The starting design was an 89-residue minibinder whose three helices lay against a bacterial ABM domain-containing protein.

Target sequence: MIYVIATIELEPGSREQFLAAFHALVPLVHAEQGCLEYGPAIDVATGLGPQLPLRSNVVTVMEKWESIEALKTHLIAPHMDEYRTKVSDIVLGMQLQVVEPA

Starting design: SLAKLSTEERWKLVDKLVSENAVKYAEEVIKGVEKRLGRKLTEKQKEEVRKSVEFQLNFNPALMIENPEAARAILHRLMLHLYRKFKAQ

Computed backbone of the complex, before any changes:
């Protein structure tokens, strides 16, 4: 079992458009073998001192997969290609963290 | 199309497309950013441009290779984003 955190940087003003495409993707990813959790998140203000500044043009994707193999199969699934085509003009970058329970 | 290929064929083709295009596109973006800034980028900033261009090629390689107008628009938007980022440094 692995956790995956994707940090997606978007063209300013495009986050609602991105989230609409992403919400349509989520049920398809949930149906993949080995998907345990998959969903988008946005920064929220808490007032806590250690919290970093809010990022208005970022979506964080919170994922849990049974295995690295499940993650790799996910990345090449046809619905992922379709999603990427829909959002290619508004995604500026992505950082991926893949971690396991310690 | 990439959808018709096996997993191994797909990764091999994507790697080839990235290697054939990444240097040329990165040079174009670097020149565009330097022109707008009025100065040369540092080597660290140039490496960031190269990584960002590689990201765009890997994110949707079919679009980047098969649609030159979409590729040009994506690279221009990337250039403007990096210009704004480096201007603030």
């Amino acid at each position: 079992m692995i956790y995956v955190i994707a940090t997606i940087e978007l063209e300013p003003g495009s986050r609602e458009q991105f989230l609409a495409a992403f919400h349509a993707l989520v049920p398809l990813v949930h149906a993949e073998q080995g998907c345990l959790e998959y969903g988008p998140a946005i920064d929220v203000a808490t007032g806590l001192g250690p919290q970093l500044p809010l990022r208005s043009n970022v979506v964080t994707v919170m994922e849990k997969w049974e295995s690295i193999e499940a993650l790799k199969t996910h990345l090449i699934a046809p619905h992922m290609d379709e999603y990427r085509t829909k959002v290619s003009d508004i995604v500026l970058g992505m950082q991926l963290q893949v971690v396991e329970p310690a | 199309s990439l959808a018709k290929l096996s997993t191994e064929e797909r990764w091999k083709l994507v790697d080839k497309l990235v290697s054939e295009n990444a240097v040329k596109y990165a040079e174009e973006v670097i020149k565009g950013v330097e022109k707008r800034l009025g100065r040369k980028l540092t080597e660290k900033q140039k490496e960031e441009v190269r990584k960002s261009v590689e990201f765009q090629l890997n994110f949707n390689p079919a679009l980047m290779i098969e649609n030159p107008e979409a590729a040009r628009a994506i690279l221009h938007r990337l250039m403007l984003h990096l210009y704004r980022k480096f201007k603030a440094q």

Binder helix 1 met a helical part of the target, with Thr7, Arg10 and Trp11 gathered around target Ile76 and Arg10 forming a salt bridge to target Asp81. On helix 2, Phe55 covered target Val91 through Met94, Phe59 sat among target Arg84, Val87, Ser88 and Val91, and Gln56 and Asn60 supplied hydrogen bonds. Helix 3 placed Ile74, Arg77 and His81 against target Ser88, Asp89 and Leu92, respectively. All structures and binding changes were computed for each variant, not measured.

The first design, W11L, was predicted to be harmless but brought no gain, so the starting design remained the parent sequence. Leucine did not keep the tryptophan's contact with target Ile76, suggesting that this contact contributed little here.

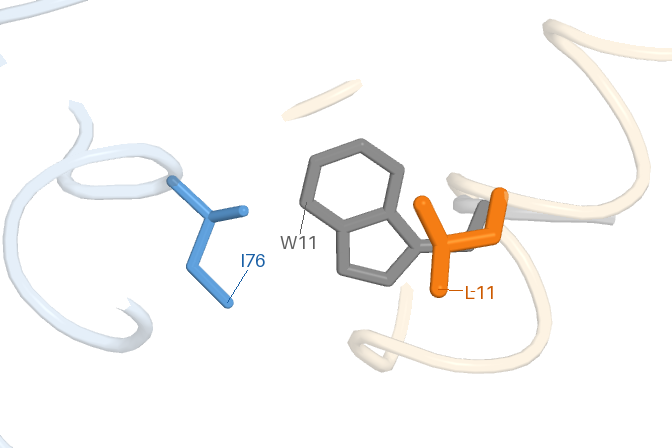
W11L beside target Ile76, with the old side chain in gray, the new one in orange and the target in blue. The close-ups each come from a single predicted structure, whose polar contacts are dashed; the text goes by what most predictions agree on, which may be fewer bonds.

The calculation favored W11K, N58Q and A73K together, and this design became the parent sequence. Lys11 gave up the contact with target Ile76, and binder positions 58 and 73 made no consistent target contact before or after. The contacts did not explain the gain, and no single mutation could be credited.

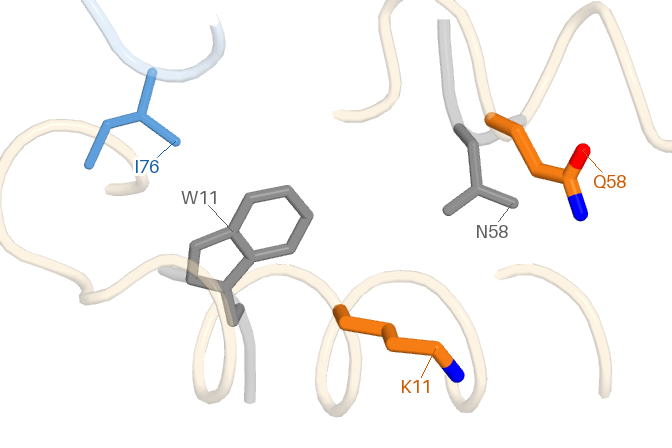
W11K and N58Q, shown with target Ile76.

F59E was predicted to be very harmful. Binder Phe59 had rested among target Arg84, Val87, Ser88 and Val91, whereas the variant could not be placed reliably. Although glutamate might pair with the arginine, the valines probably made this site better suited to a hydrophobic ring.

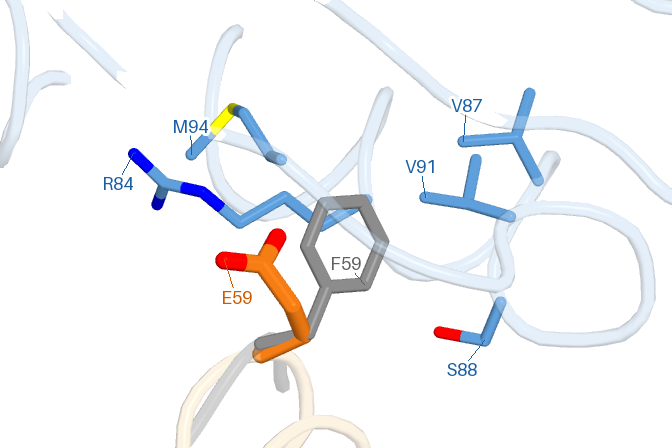
F59E overlaid on the parent pose, with target Arg84, Val87, Ser88, Val91 and Met94.

L78W was strongly disfavored by the calculation. Binder Leu78 had no lasting contact with the target, yet tryptophan left the binding arrangement uncertain. Lost contacts could not account for this, though the larger ring may have crowded its neighbors.

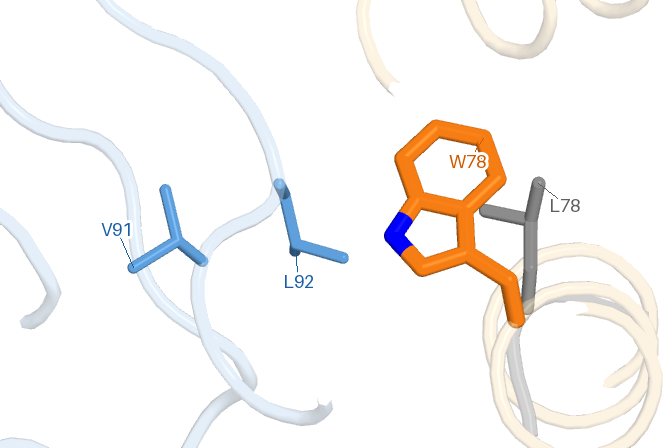
L78W overlaid on the parent pose, near target Val91 and Leu92.

Combining I74H, R77V and L78D was predicted to do substantial harm, and no dependable complex emerged. Binder Ile74 had touched target Ser88 and Asp89, and binder Arg77 had formed a salt bridge with Asp89. Removing that positive charge while adding an acid nearby was a plausible cause, but the mutations were not separated.

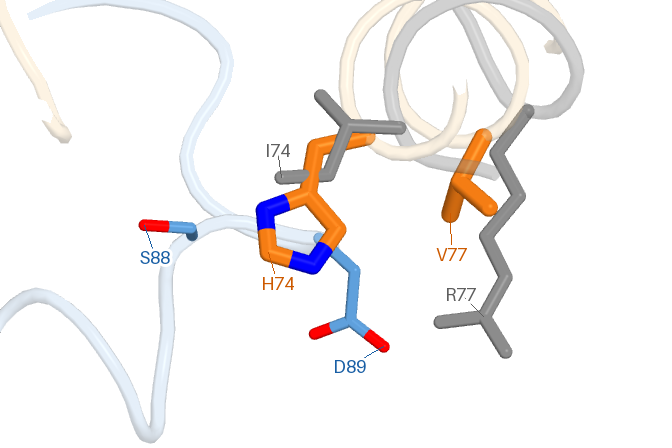
R77V and I74H on the parent pose, with target Ser88 and Asp89.

The design carrying Q56L, F59D and R77W was heavily disfavored, with no well-defined placement. Leucine's side chain could not reproduce the hydrogen bond from binder Gln56 to the backbone of target Val91. Aspartate put a charge where Phe59 had met the target's valines, and tryptophan could not form a salt bridge with target Asp89. Any of these could have contributed.

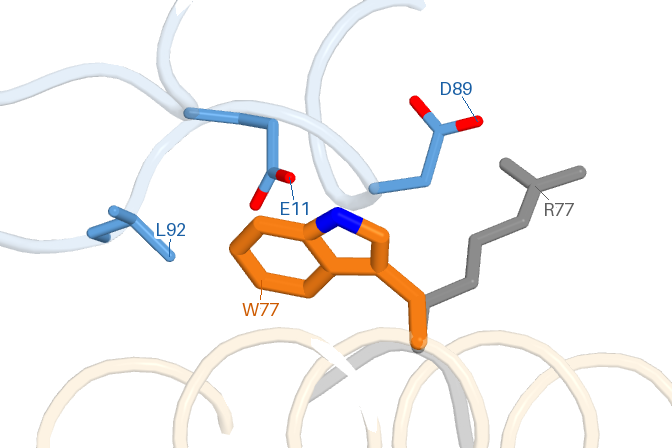
R77W on the parent pose, with target Glu11, Asp89 and Leu92.

F55D, I74Y and R84Y were jointly predicted to be very harmful, leaving the complex unresolved. They removed the ring covering target Val91 through Met94, enlarged the side chain beside target Ser88 and Asp89, and eliminated the salt bridge from binder Arg84 to target Glu11. Both packing and charge pairing probably suffered.

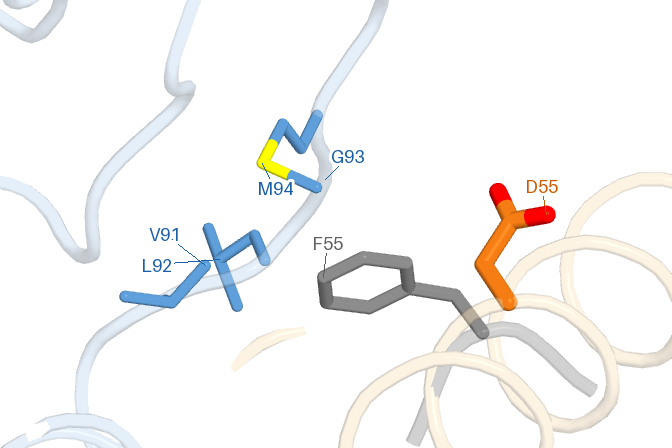
F55D on the parent pose, against target Val91, Leu92, Gly93 and Met94.

The calculation strongly disfavored F59L with R77L and R84Q, and found no reliable fit. Leucine kept binder position 59 hydrophobic but offered less surface to target Val87 and Val91. The other mutations removed the charges paired with target Asp89 and Glu11, so the effect of Leu59 alone remained unknown.

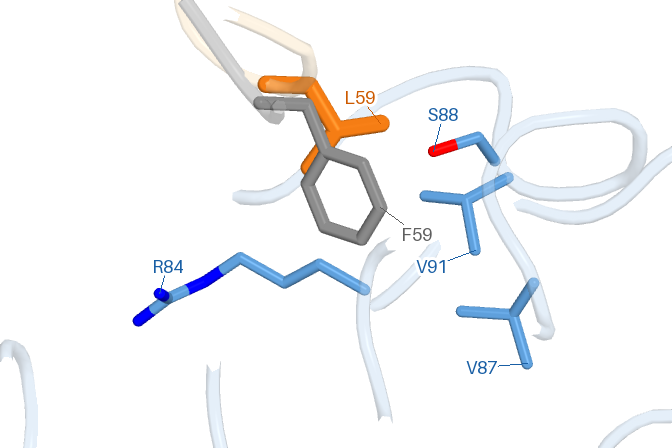
F59L on the parent pose, among target Arg84, Val87, Ser88 and Val91.

A design with F59K, L63Y and R77Y was predicted to be highly harmful, and its position on the target was uncertain. Lysine introduced a positive charge near target Arg84, while Tyr77 lacked the charge to pair with target Asp89. Binder Leu63 had only grazed target Thr85 and Ser88, and its part in the outcome was unclear.

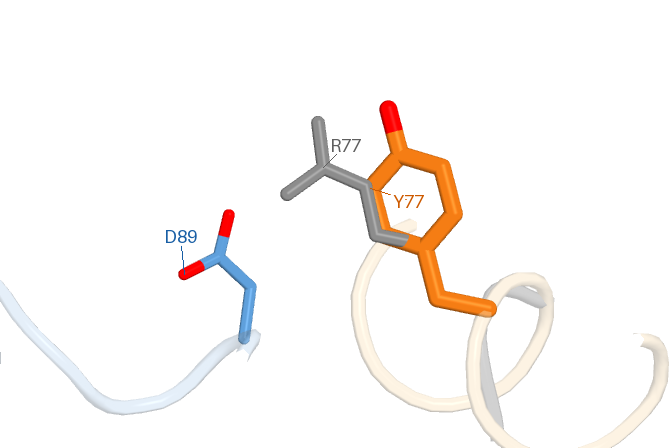
R77Y on the parent pose, beside target Asp89.

F55Y was strongly disfavored. Binder Phe55 had lain across target Val91, Leu92, Gly93 and Met94, and adding just a hydroxyl left no trustworthy bound structure. The site may have been too snug for the extra group, or unable to offer it a hydrogen bond once buried.

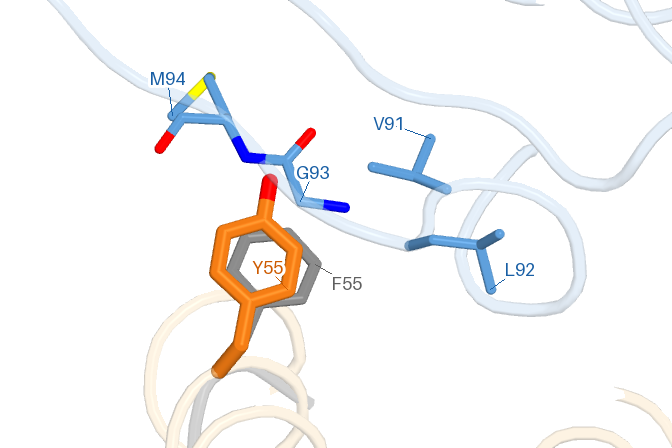
F55Y on the parent pose, with target Val91 through Met94.

Together, L5P, E8M and R84F were predicted to be very harmful and gave no settled complex. Binder Leu5 had only brushed target Ile76, and binder Glu8 had no regular target partner. Losing the salt bridge from binder Arg84 to target Glu11 was the most direct explanation, although proline could also have distorted the backbone.

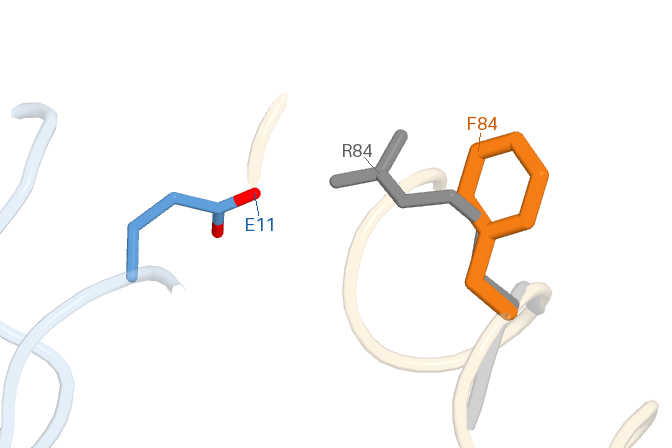
R84F on the parent pose, near target Glu11.

R77E alone was sharply disfavored, and the binder could not be positioned with confidence. Arginine had lain against target Asp89 and paired with its charge. Glutamate probably turned that attraction into repulsion, consistent with the poor outcomes of the earlier designs that made this position neutral.

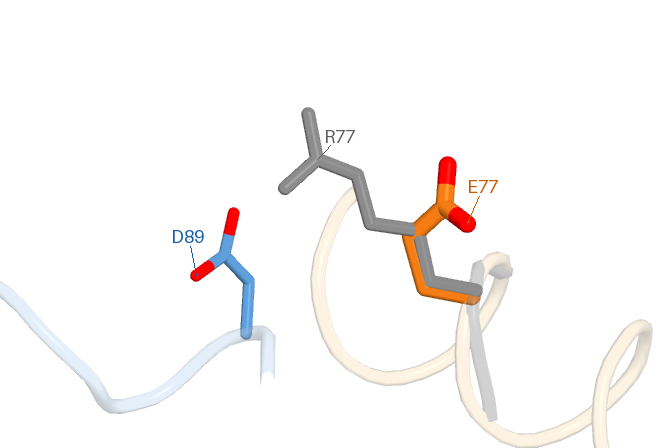
R77E on the parent pose, facing target Asp89.

P61W was predicted to be very helpful and entered the parent sequence. Proline had made no sustained target contact, whereas tryptophan reached target Ile76. Binder Thr7 also settled against Ile76, Arg10 against target Pro78, and Gln56 gained a hydrogen bond to the backbone of target Leu92. Binder Arg10 no longer sat near the like-charged target Arg84, although Phe59 lost its contact with target Ser88 and Asn60 its hydrogen bond to target Thr85. The gain probably reflected both added hydrophobic burial and a reseating of the interface.

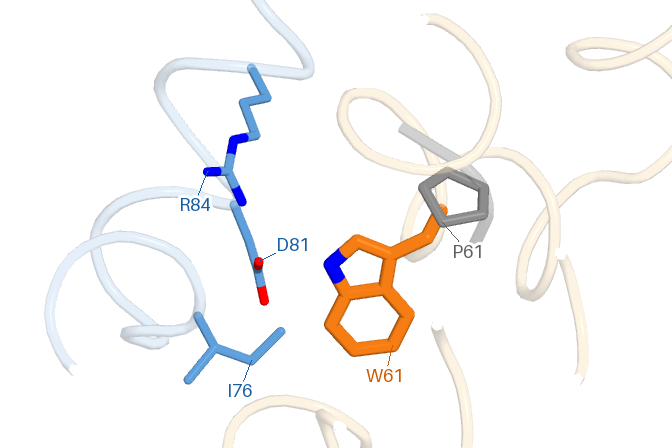
P61W with target Ile76, Asp81 and Arg84.

Against this parent, the calculation strongly disfavored R10L and yielded no reliable arrangement. Binder Arg10 had hydrogen-bonded to the backbone of target Ile76, leaned on Ile76 and Pro78, and formed a salt bridge with target Asp81. Leucine could provide nonpolar surface, but the polar interactions appeared to be needed as well.

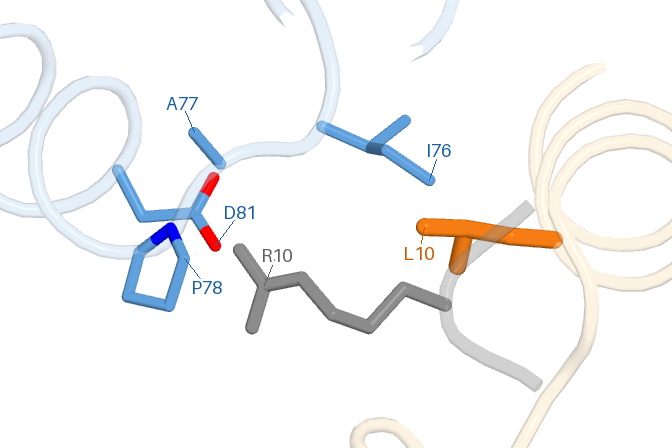
R10L on the parent pose, with target Ile76, Ala77, Pro78 and Asp81.

K11W, which restored the starting residue, was predicted to be helpful and was carried forward. Lysine had only skimmed target Ile76, while tryptophan lay against target Lys72, Leu75 and Ile76 and hydrogen-bonded to the Lys72 backbone. In the starting design it had touched only Ile76, and leucine had served about as well. Its value therefore seemed to depend on the intervening mutations, perhaps P61W.

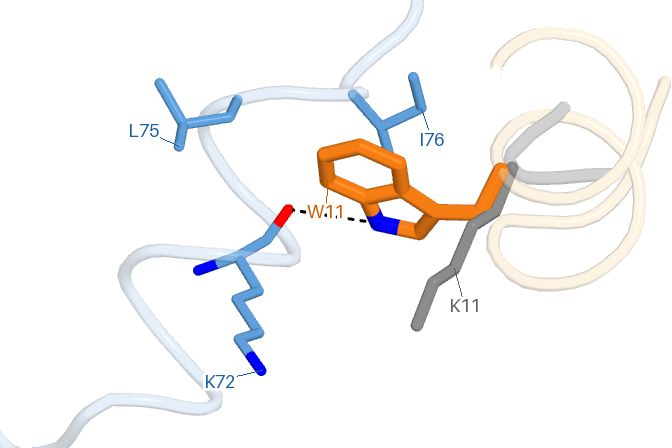
K11W with target Lys72, Leu75 and Ile76.

A3L was disfavored by the calculation. The larger loop residue turned a glancing contact with target Pro78 into closer packing, and binder Trp61 gained a hydrogen bond to target Asp81. These added contacts did not explain the decline.

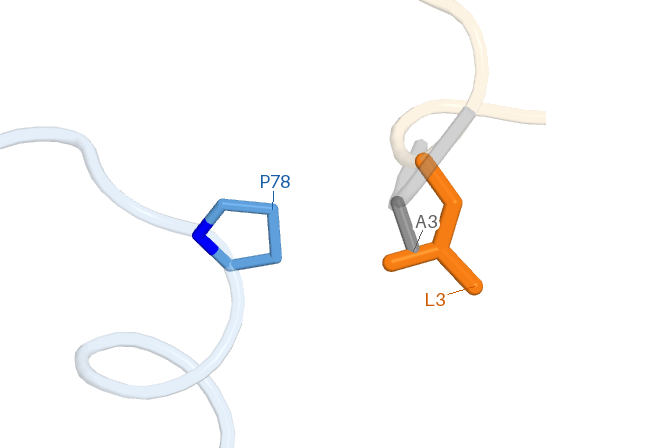
A3L beside target Pro78.

H81E was predicted to be very harmful. Glutamate still rested on target Leu92, as histidine had, but binder Gln56 lost its hydrogen bond to the Leu92 backbone. A negative charge may have been poorly tolerated beside that hydrophobic residue and near target Glu9.

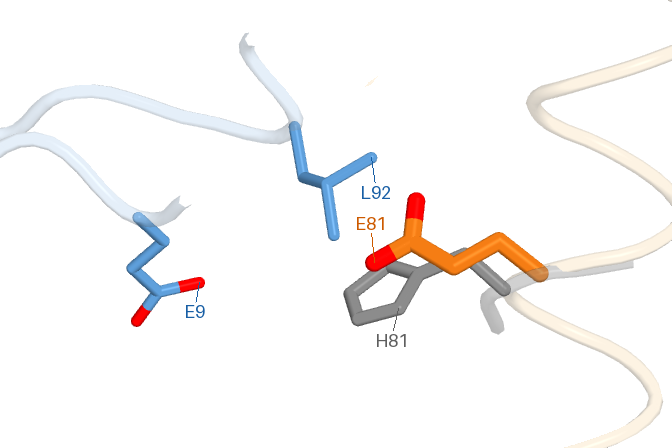
H81E with target Glu9 and Leu92.

A62L was strongly disfavored. Both alanine and leucine touched target Asp81, so the contacts offered no clear cause. A bulky nonpolar side chain may have crowded the aspartate or shielded its charge from water.

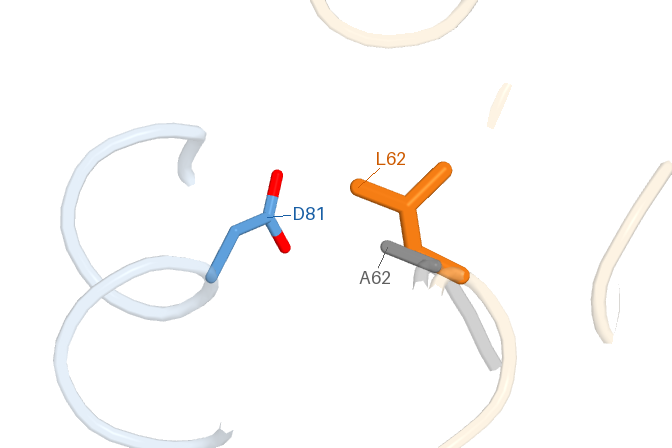
A62L beside target Asp81.

The best design overall carried N58Q, P61W and A73K, with Trp11 restored, and the calculation strongly favored it over the starting design. Its interface was predicted with confidence.

Final design: SLAKLSTEERWKLVDKLVSENAVKYAEEVIKGVEKRLGRKLTEKQKEEVRKSVEFQLQFNWALMIENPEAARKILHRLMLHLYRKFKAQ

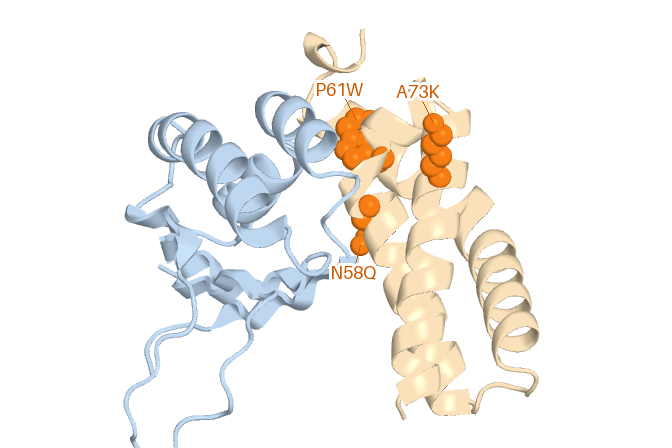
The final complex, with the target in pale blue, the binder in pale orange and side chains that differ from the start as orange spheres.

For this target, the predictions favored aromatic side chains over two hydrophobic patches. Binder Trp11 and Trp61 converged on target Ile76, while Phe55 and Phe59 covered the surface around target Val87, Val91 and Met94. Around these patches, binder Arg10, Arg77 and Arg84 were favored next to target Asp81, Asp89 and Glu11, respectively, with Arg77 hydrogen-bonding to the Asp89 backbone in the final model. Binder Gln56 hydrogen-bonded to the backbone of target Val91 and Leu92, and His81 rested on Leu92. Support for binder Gln56 and Arg84 was less direct, because they were mutated only in combinations.

The predictions argued against acidic residues at binder positions 59, 77 and 81, tyrosine at 55, and leucine in place of Arg10. They also disfavored added bulk at positions 3, 62 and 78, even where the larger side chain kept or increased its contact with the target.